# A minibinder on the helix and strands of a Vibrio DUF3293 protein

The binder covered two neighbouring parts of a DUF3293 domain-containing protein from Vibrio: a helix bearing a phenylalanine, histidines and glutamines, and a strand face mixing greasy and charged side chains. All structures and outcomes here reflected a prediction model's view of the interface, and none came from a laboratory measurement.

Target sequence: MNMTNPLLNAYVNVCFRLSEQDLADWRGDTAVIITAWNPRSVRLAQFQNHQRNHALKSDLEHFRMFKLLVGNENFDWFEESYWVDISLKGGLTLAEKYQQNAIYWVDKKQVFLVYSVDKQLIYIGEIDDFLP

Starting 68-residue minibinder: MDYREKYKGYTLEELLEELDRYIKAIKSKDFDAIIEYWDVFPYLLENNEEELEEYLKEKGEKEFLPEE

In silico complex, binder last:
């Protein structure tokens, strides 16, 4: 079943740029990919985005995580993001706190988009599909 | 690695040099360098916020400054 939502197309046509060593070292079956940049998909200056991610990182201090960039195919936009060993419910709570329209949920190799408003998981592909 | 440990003992001058590396990486789309250096920004926010803002203003780095 095809989705024609323009925001969905932006969220599914992304690339994850990360350290292959960090990914290879990841233990566990699941993760959340989350950022506090650009609340409600409104572009902010990087100063404010860094302030927001500084706060998000403090909220995540007890979880295992690594850094990644999430952006479009050409990477003419991207967001500094975290791959985090937190539950889906925990990730969605933080998404609401930081006014994020969606987060990514990774279960084994499957990647799901999860909108904050309805919390439904939308399968969007396998992790390797998003690695450039 | 905790960025507080990474930058322990750095002078302000050294932190601003690291910030320059981060900004350069952003502008050149050096993604590995962006990931490597991005922690200098929150470190400066926590420890040297006024100096960070003044430096960015002096350099004319509008995209990294707070909105007016």
């Amino acid at each position: 079943m095809n989705m024609t939502n323009p925001l969905l197309n932006a969220y599914v046509n992304v690339c994850f740029r990360l350290s292959e060593q960090d990914l290879a070292d990841w233990r566990g079956d699941t993760a959340v990919i989350i950022t506090a940049w650009n609340p409600r998909s409104v572009r902010l200056a990087q100063f404010q985005n860094h302030q927001r991610n500084h706060a998000l990182k403090s909220d995540l201090e007890h979880f295992r995580m690594f850094k990644l960039l999430v952006g479009n195919e050409n990477f003419d936009w991207f967001e500094e993001s975290y791959w985090v060993d937190i539950s889906l419910k925990g990730g969605l709570t933080l998404a609401e706190k930081y006014q994020q329209n969606a987060i990514y949920w990774v279960d084994k190799k499957q990647v799901f988009l999860v909108y904050s408003v309805d919390k439904q998981l939308i399968y969007i592909g396998e992790i390797d599909d998003f690695l450039p | 690695m905790d960025y507080r440990e990474k930058y322990k003992g750095y002078t302000l001058e050294e932190l601003l040099e690291e910030l320059d590396r981060y900004i350069k990486a952003i502008k050149s789309k050096d993604f590995d360098a962006i990931i490597e250096y991005w922690d200098v920004f929150p470190y400066l926010l926590e420890n040297n916020e006024e100096e960070l803002e003044e430096y960015l203003k002096e350099k004319g780095e509008k995209e990294f400054l707070p909105e007016e």

The binder's third helix crossed both surfaces, flanked by its other helices and terminal loop. Every substitution was made in the binder, and each mutant was compared with the parent, the best design up to that point.

## The strand face and the edge of the target helix

The first mutant carried Y to R at position 22 and F to E at position 31. Its predicted engagement of the target waned sharply, and the model could not place it reliably. In the parent, Y22 hydrogen-bonded to the target's Q46, H50 and E80, while F31 lay against the target's R17, L69, F75 and F78. Charges probably made poor replacements for these rings, though their separate effects were unknown.

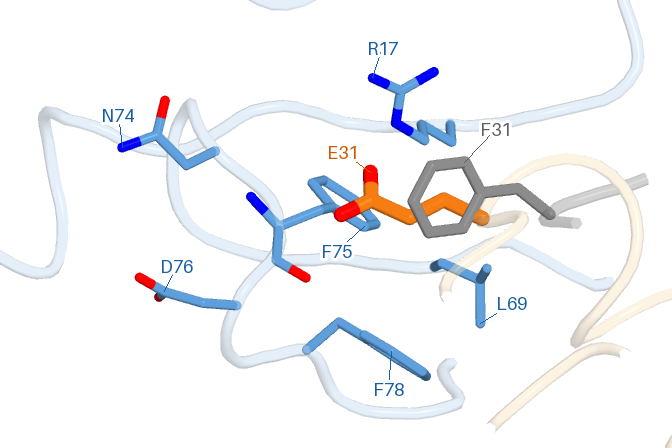
F to E at position 31 near target R17, L69, F75 and F78, with the mutant laid onto the parent's pose (old side chain gray, new orange, target blue). The close-ups each come from a single predicted structure, whose polar contacts are dashed; the text follows the consensus of the predictions, so the two can differ.

The model suggested that L to I at position 52, with L to N at position 56, left affinity far lower than before. I52 still touched the target's F47, N56 gave up only a grazing contact with it, and binder D39 lost its salt bridge to target K57. These modest changes did not explain so large a drop.

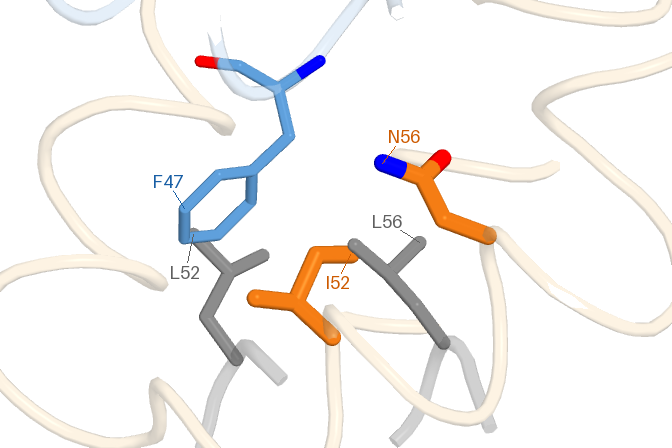
L to I at position 52 and L to N at position 56, with target F47.

Once F to T at position 64 and P to G at position 66 were made, the modelled interaction was undermined. T64 no longer held the target's Q46, and G66 left the target's F47, merely brushing R43 and Q46. Binder E63 lost its backbone hydrogen bond to Q46, and D39 its bridge to K57. Smaller side chains and a flexible glycine may have loosened the loop.

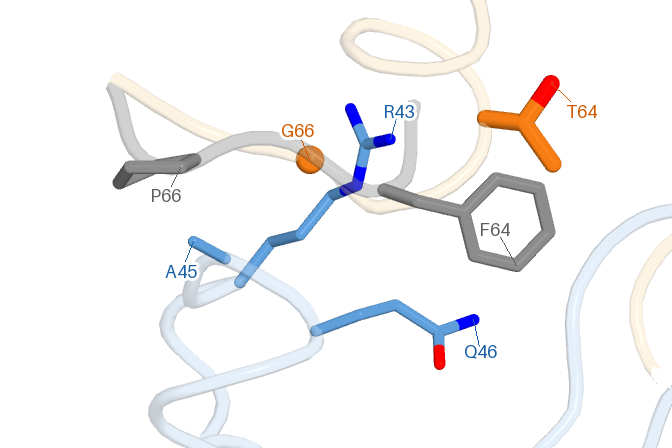
F to T at position 64 and P to G at position 66 near target R43, A45 and Q46, with the old binder laid onto the new pose.

For I to F at position 35 with W to R at position 38, the computed binding call was much weaker than the parent's. F35 kept contact with the target's L69 but lost K67, including a backbone hydrogen bond. W38 had spanned the target's K67, L68, L69, E80 and Y82, whereas R38 reached only K67 and E80 and put a positive charge beside the lysine. A new salt bridge from binder K29 to target D76 apparently could not compensate.

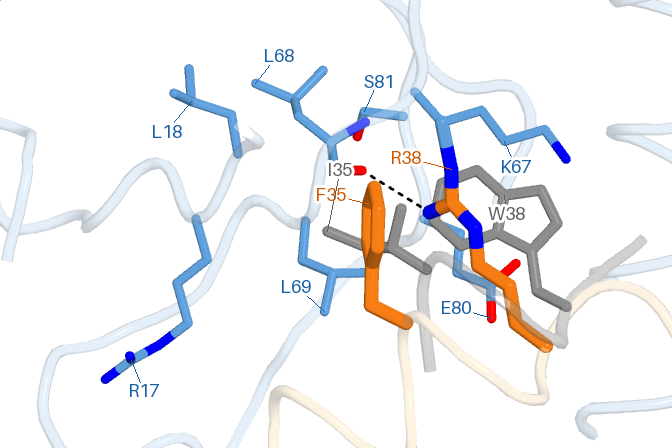
I to F at position 35 and W to R at position 38, with target K67, L68, L69 and E80.

## Around the target's F47, H50 and H54

With F to H at position 41 and E to F at position 53, predicted engagement persisted essentially unchanged. H41 kept contact with the target's F47 and H50 and added a hydrogen bond to H50, while F53 touched F47 as the glutamate had. Elsewhere, gains by the binder's terminal loop may have offset packing lost by its Y22, I26 and L45. The parent was retained.

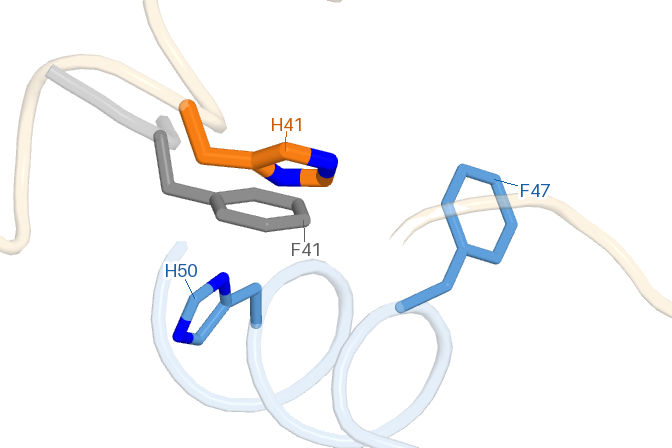
F to H at position 41, with target F47 and H50.

According to the model, F to I at position 31 and L to K at position 45 left affinity much lower. I31 no longer reached the target's F78, and K45 lost the target's H50 while keeping F47 and Q51. Binder I34 and I35 also slipped off target F78 and L69, respectively. Hydrophobic cover thinned on both surfaces, so either substitution could have been responsible.

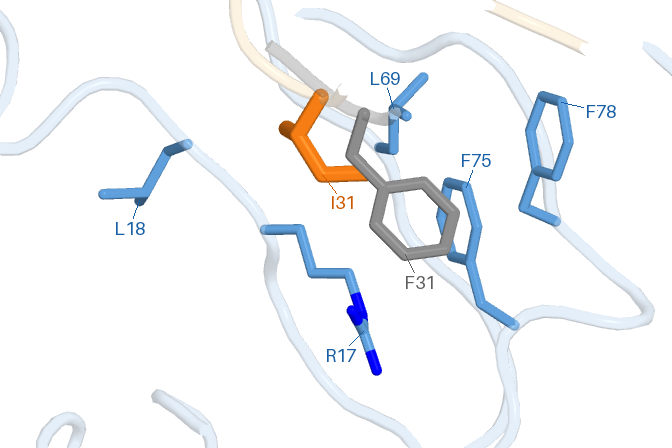
F to I at position 31, with target R17, L69, F75 and F78.

After I to V at position 34 and P to L at position 42, the predicted interaction was strengthened. V34 kept the target's L69 but lost F78, and L42 lay against the target's H54 as proline had. Binder D39 settled against target K67 and left K57, E49 gained a hydrogen bond to target Q51, and E63 lost its backbone bond to Q46. Replacing a proline may have steadied the third helix, but neither substitution was tested alone. This mutant became the parent.

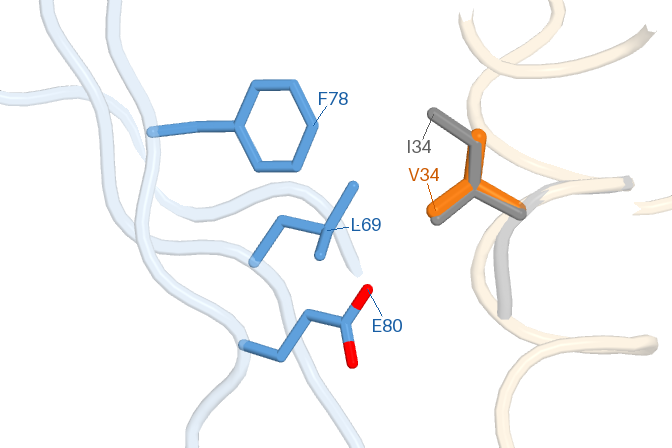
I to V at position 34, with target L69, F78 and E80.

Next came F to E at position 41 and E to S at position 46, and the computed call was weaker binding. E41 hydrogen-bonded to the target's H50 but left F47 behind. S46 kept a hydrogen bond to the target's H54 without packing against it. Since the earlier H41 had retained F47, polar bonds seemed a poor exchange for lost packing.

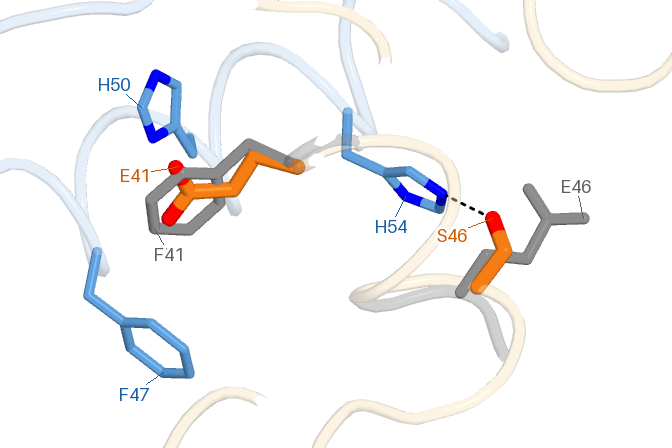
F to E at position 41 and E to S at position 46, with target F47, H50 and H54.

Modelled engagement by the mutant with Y to H at position 22 and L to A at position 45 fell steeply. Of the tyrosine's contacts, H22 preserved only a hydrogen bond to the target's E80. A45 on the binder scarcely reached the target's Q51 and lost F47 and H50. Both shorter side chains withdrew from H50, probably leaving it poorly covered.

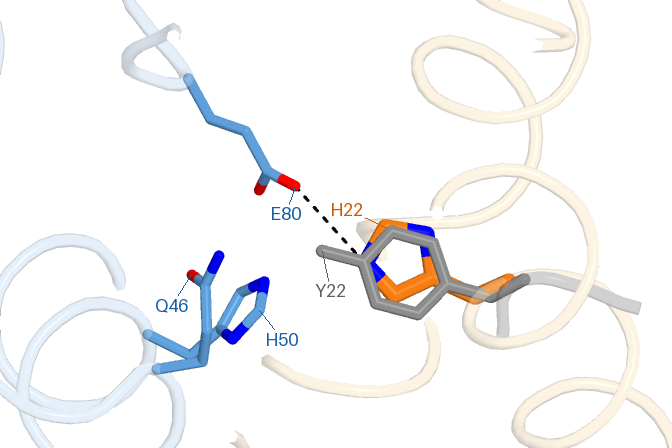
Y to H at position 22, with target Q46, H50 and E80.

## The charged residues between helix and strands

The model put affinity about where it had been for D to E at position 39 with L to V at position 52. The longer E39 bridged both K57 and K67 of the target and hydrogen-bonded to its Y82, while V52 still touched F47. Binder W38 gained a hydrogen bond to Y82, and Y3 lost one to target H54. The richer polar network brought no clear benefit, perhaps because water competed for these groups, and the parent stayed.

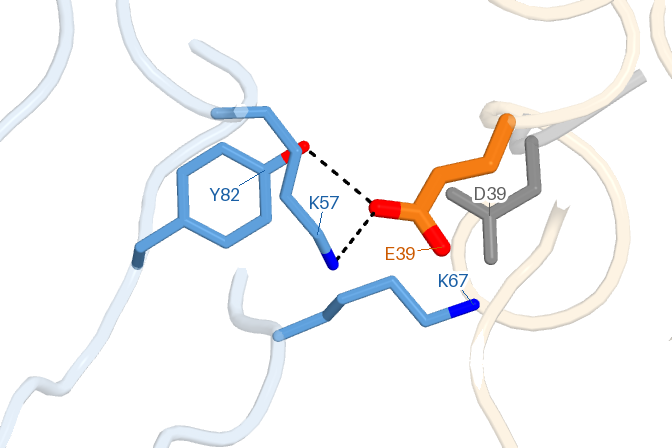
D to E at position 39, with target K57, K67 and Y82.

With D to A at position 2 and V to I at position 34 in place, the predicted interaction was preserved. A2 lost the salt bridge to the target's K57, but binder D39 picked one up, and I34 regained the target's F78. Restoring isoleucine at no evident cost hinted that L42 had driven the earlier gain, although the second substitution clouded that inference. Neither was kept.

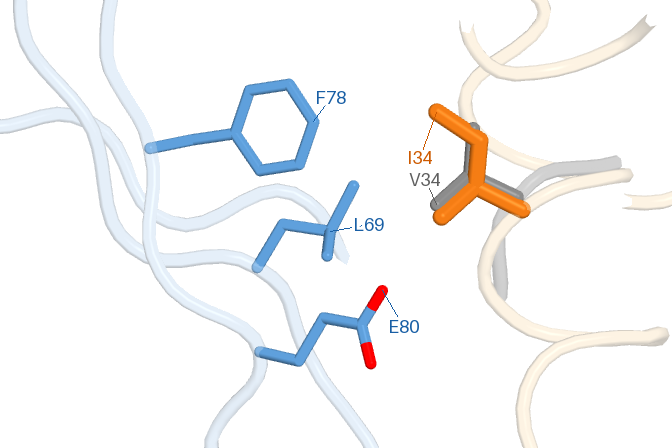
V to I at position 34, with target L69, F78 and E80.

The call on W to R at position 38 with L to A at position 65 was a large predicted loss of binding. No dependable pose emerged. The parent's W38 had covered the strand face around the target's K67, and L65 had touched its F47. Both R38 mutants had now fared badly, suggesting that this site preferred a broad ring to a positive charge, though each carried another substitution.

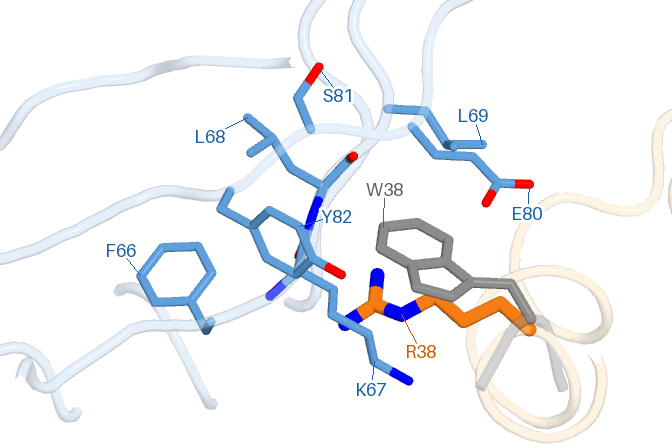
W to R at position 38 near target K67, L69, E80 and Y82, with the mutant laid onto the parent's pose.

For Y to R at position 22 with L to S at position 45, predicted engagement dwindled drastically, again without a trustworthy pose. The mutant removed the ring linking the target's H50 and E80, along with the leucine against F47, H50 and Q51. Arginine could in principle have paired with E80, but charge matching apparently did not make up for the missing packing.

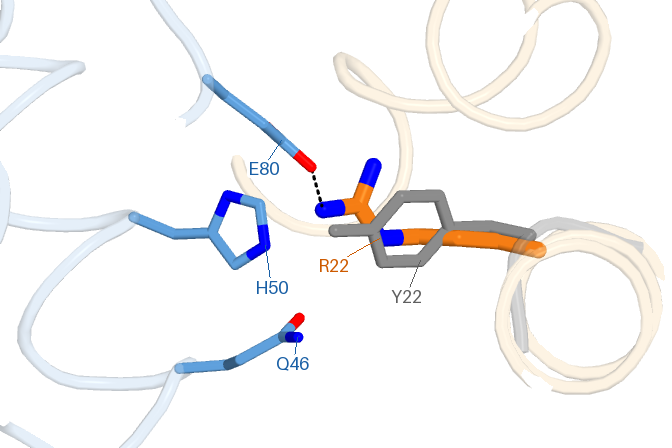
Y to R at position 22, with target Q46, H50 and E80.

## The aromatic patches and their rims

The model suggested higher affinity after F to W at position 31 and E to I at position 53. W31 met the same target residues as before, R17, L69, F75 and F78, and I53 still lay on the target's F47. Binder E49 lost its hydrogen bond to Q51. With no new partners to explain the gain, a broader ring or a greasier neighbour for F47 were both plausible causes. Both substitutions entered the parent.

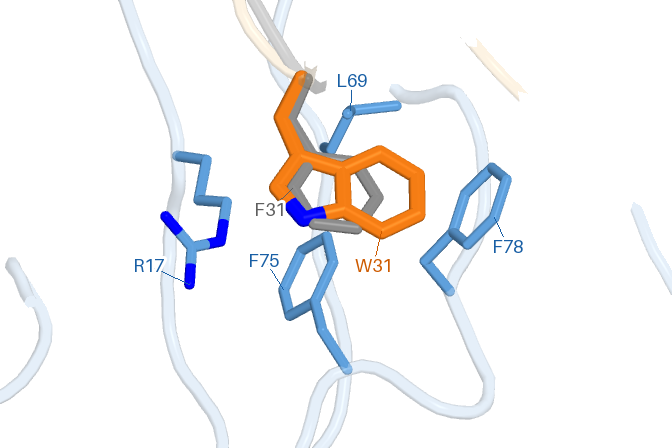
F to W at position 31, with target R17, L69, F75 and F78.

Once I to V at position 26 and W to F at position 31 were introduced, the modelled interaction held about level. V26 lost the target's F78 and only skimmed Q46, while F31 kept the tryptophan's partners. Either ring therefore seemed adequate, pointing tentatively to I53 as the source of the preceding gain. The parent was left as it was.

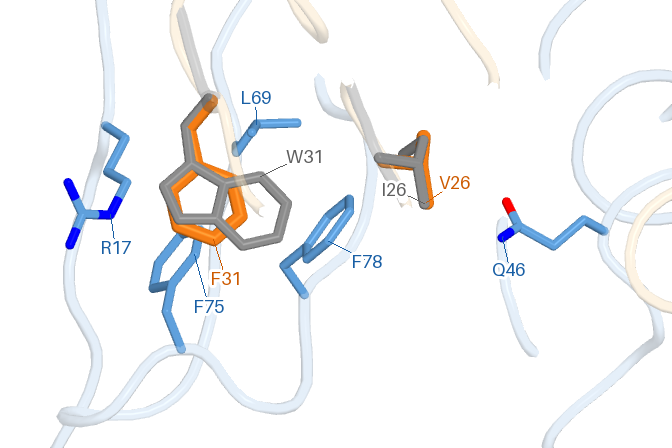
I to V at position 26 and W to F at position 31, with target R17, Q46, L69, F75 and F78.

F to P at position 41 with F to L at position 64 drew a computed call of weakened binding. L64 still touched the target's Q46, but P41 kept only H50 and, like E41, lost F47. Proline may also have strained the helix. The salt bridge to target K57 passed from binder D2 to D39.

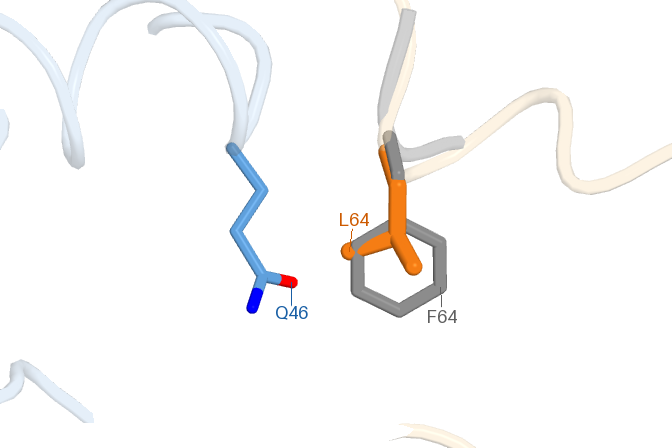
F to L at position 64, with target Q46.

With L to R at position 42 and P to I at position 66, predicted engagement waned. R42 hydrogen-bonded to the target's H54 but brought its charge close to K57. Binder Y3 and E46 lost their bonds to H54, and D2 its bridge to K57. I66 left the target's F47, although binder L65 now touched it. Charge repulsion or an altered loop could have accounted for the decline.

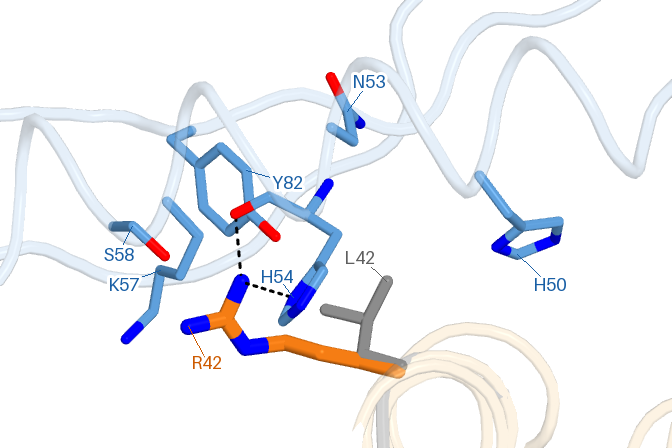
L to R at position 42, with target H50, H54 and K57.

## The interface as a whole

The best design carried W31, V34, L42 and I53. It was predicted to bind far better than the start, with a confidently modelled interface.

Final sequence: MDYREKYKGYTLEELLEELDRYIKAIKSKDWDAVIEYWDVFLYLLENNEEELIEYLKEKGEKEFLPEE

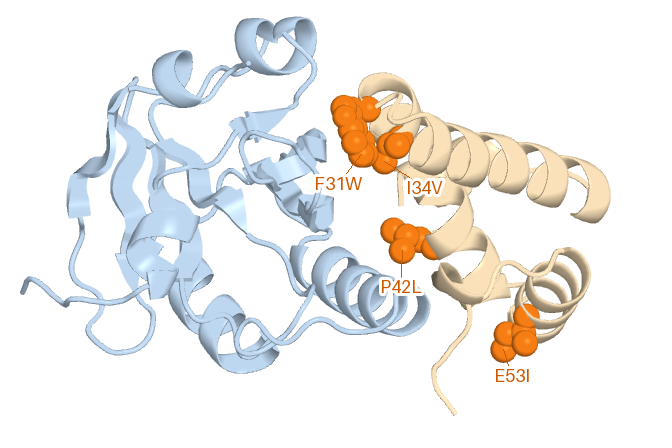
The final complex, with the target pale blue, the binder pale orange and side chains differing from the start as orange spheres.

Because substitutions came in pairs, preferences at single positions remained inferences. On the target's strands, the predictions favored broad aromatics: F or W at binder position 31 over L69, F75 and F78, and W38 across K67 to Y82, with I35 and either V or I at position 34 alongside. Y22 tied the target's H50 to its E80.

On the target helix, the predictions favored a mostly nonpolar collar around F47, made of a ring at binder position 41, L45, I53 and P66, with L42 against H54. An acid at position 39 suited the target's lysines, but extra polar bonds did not reliably help. The changes to avoid were charges in place of Y22, W38 or the ring at position 31, positive side chains near the target's K57 and K67, and small or polar replacements for L45.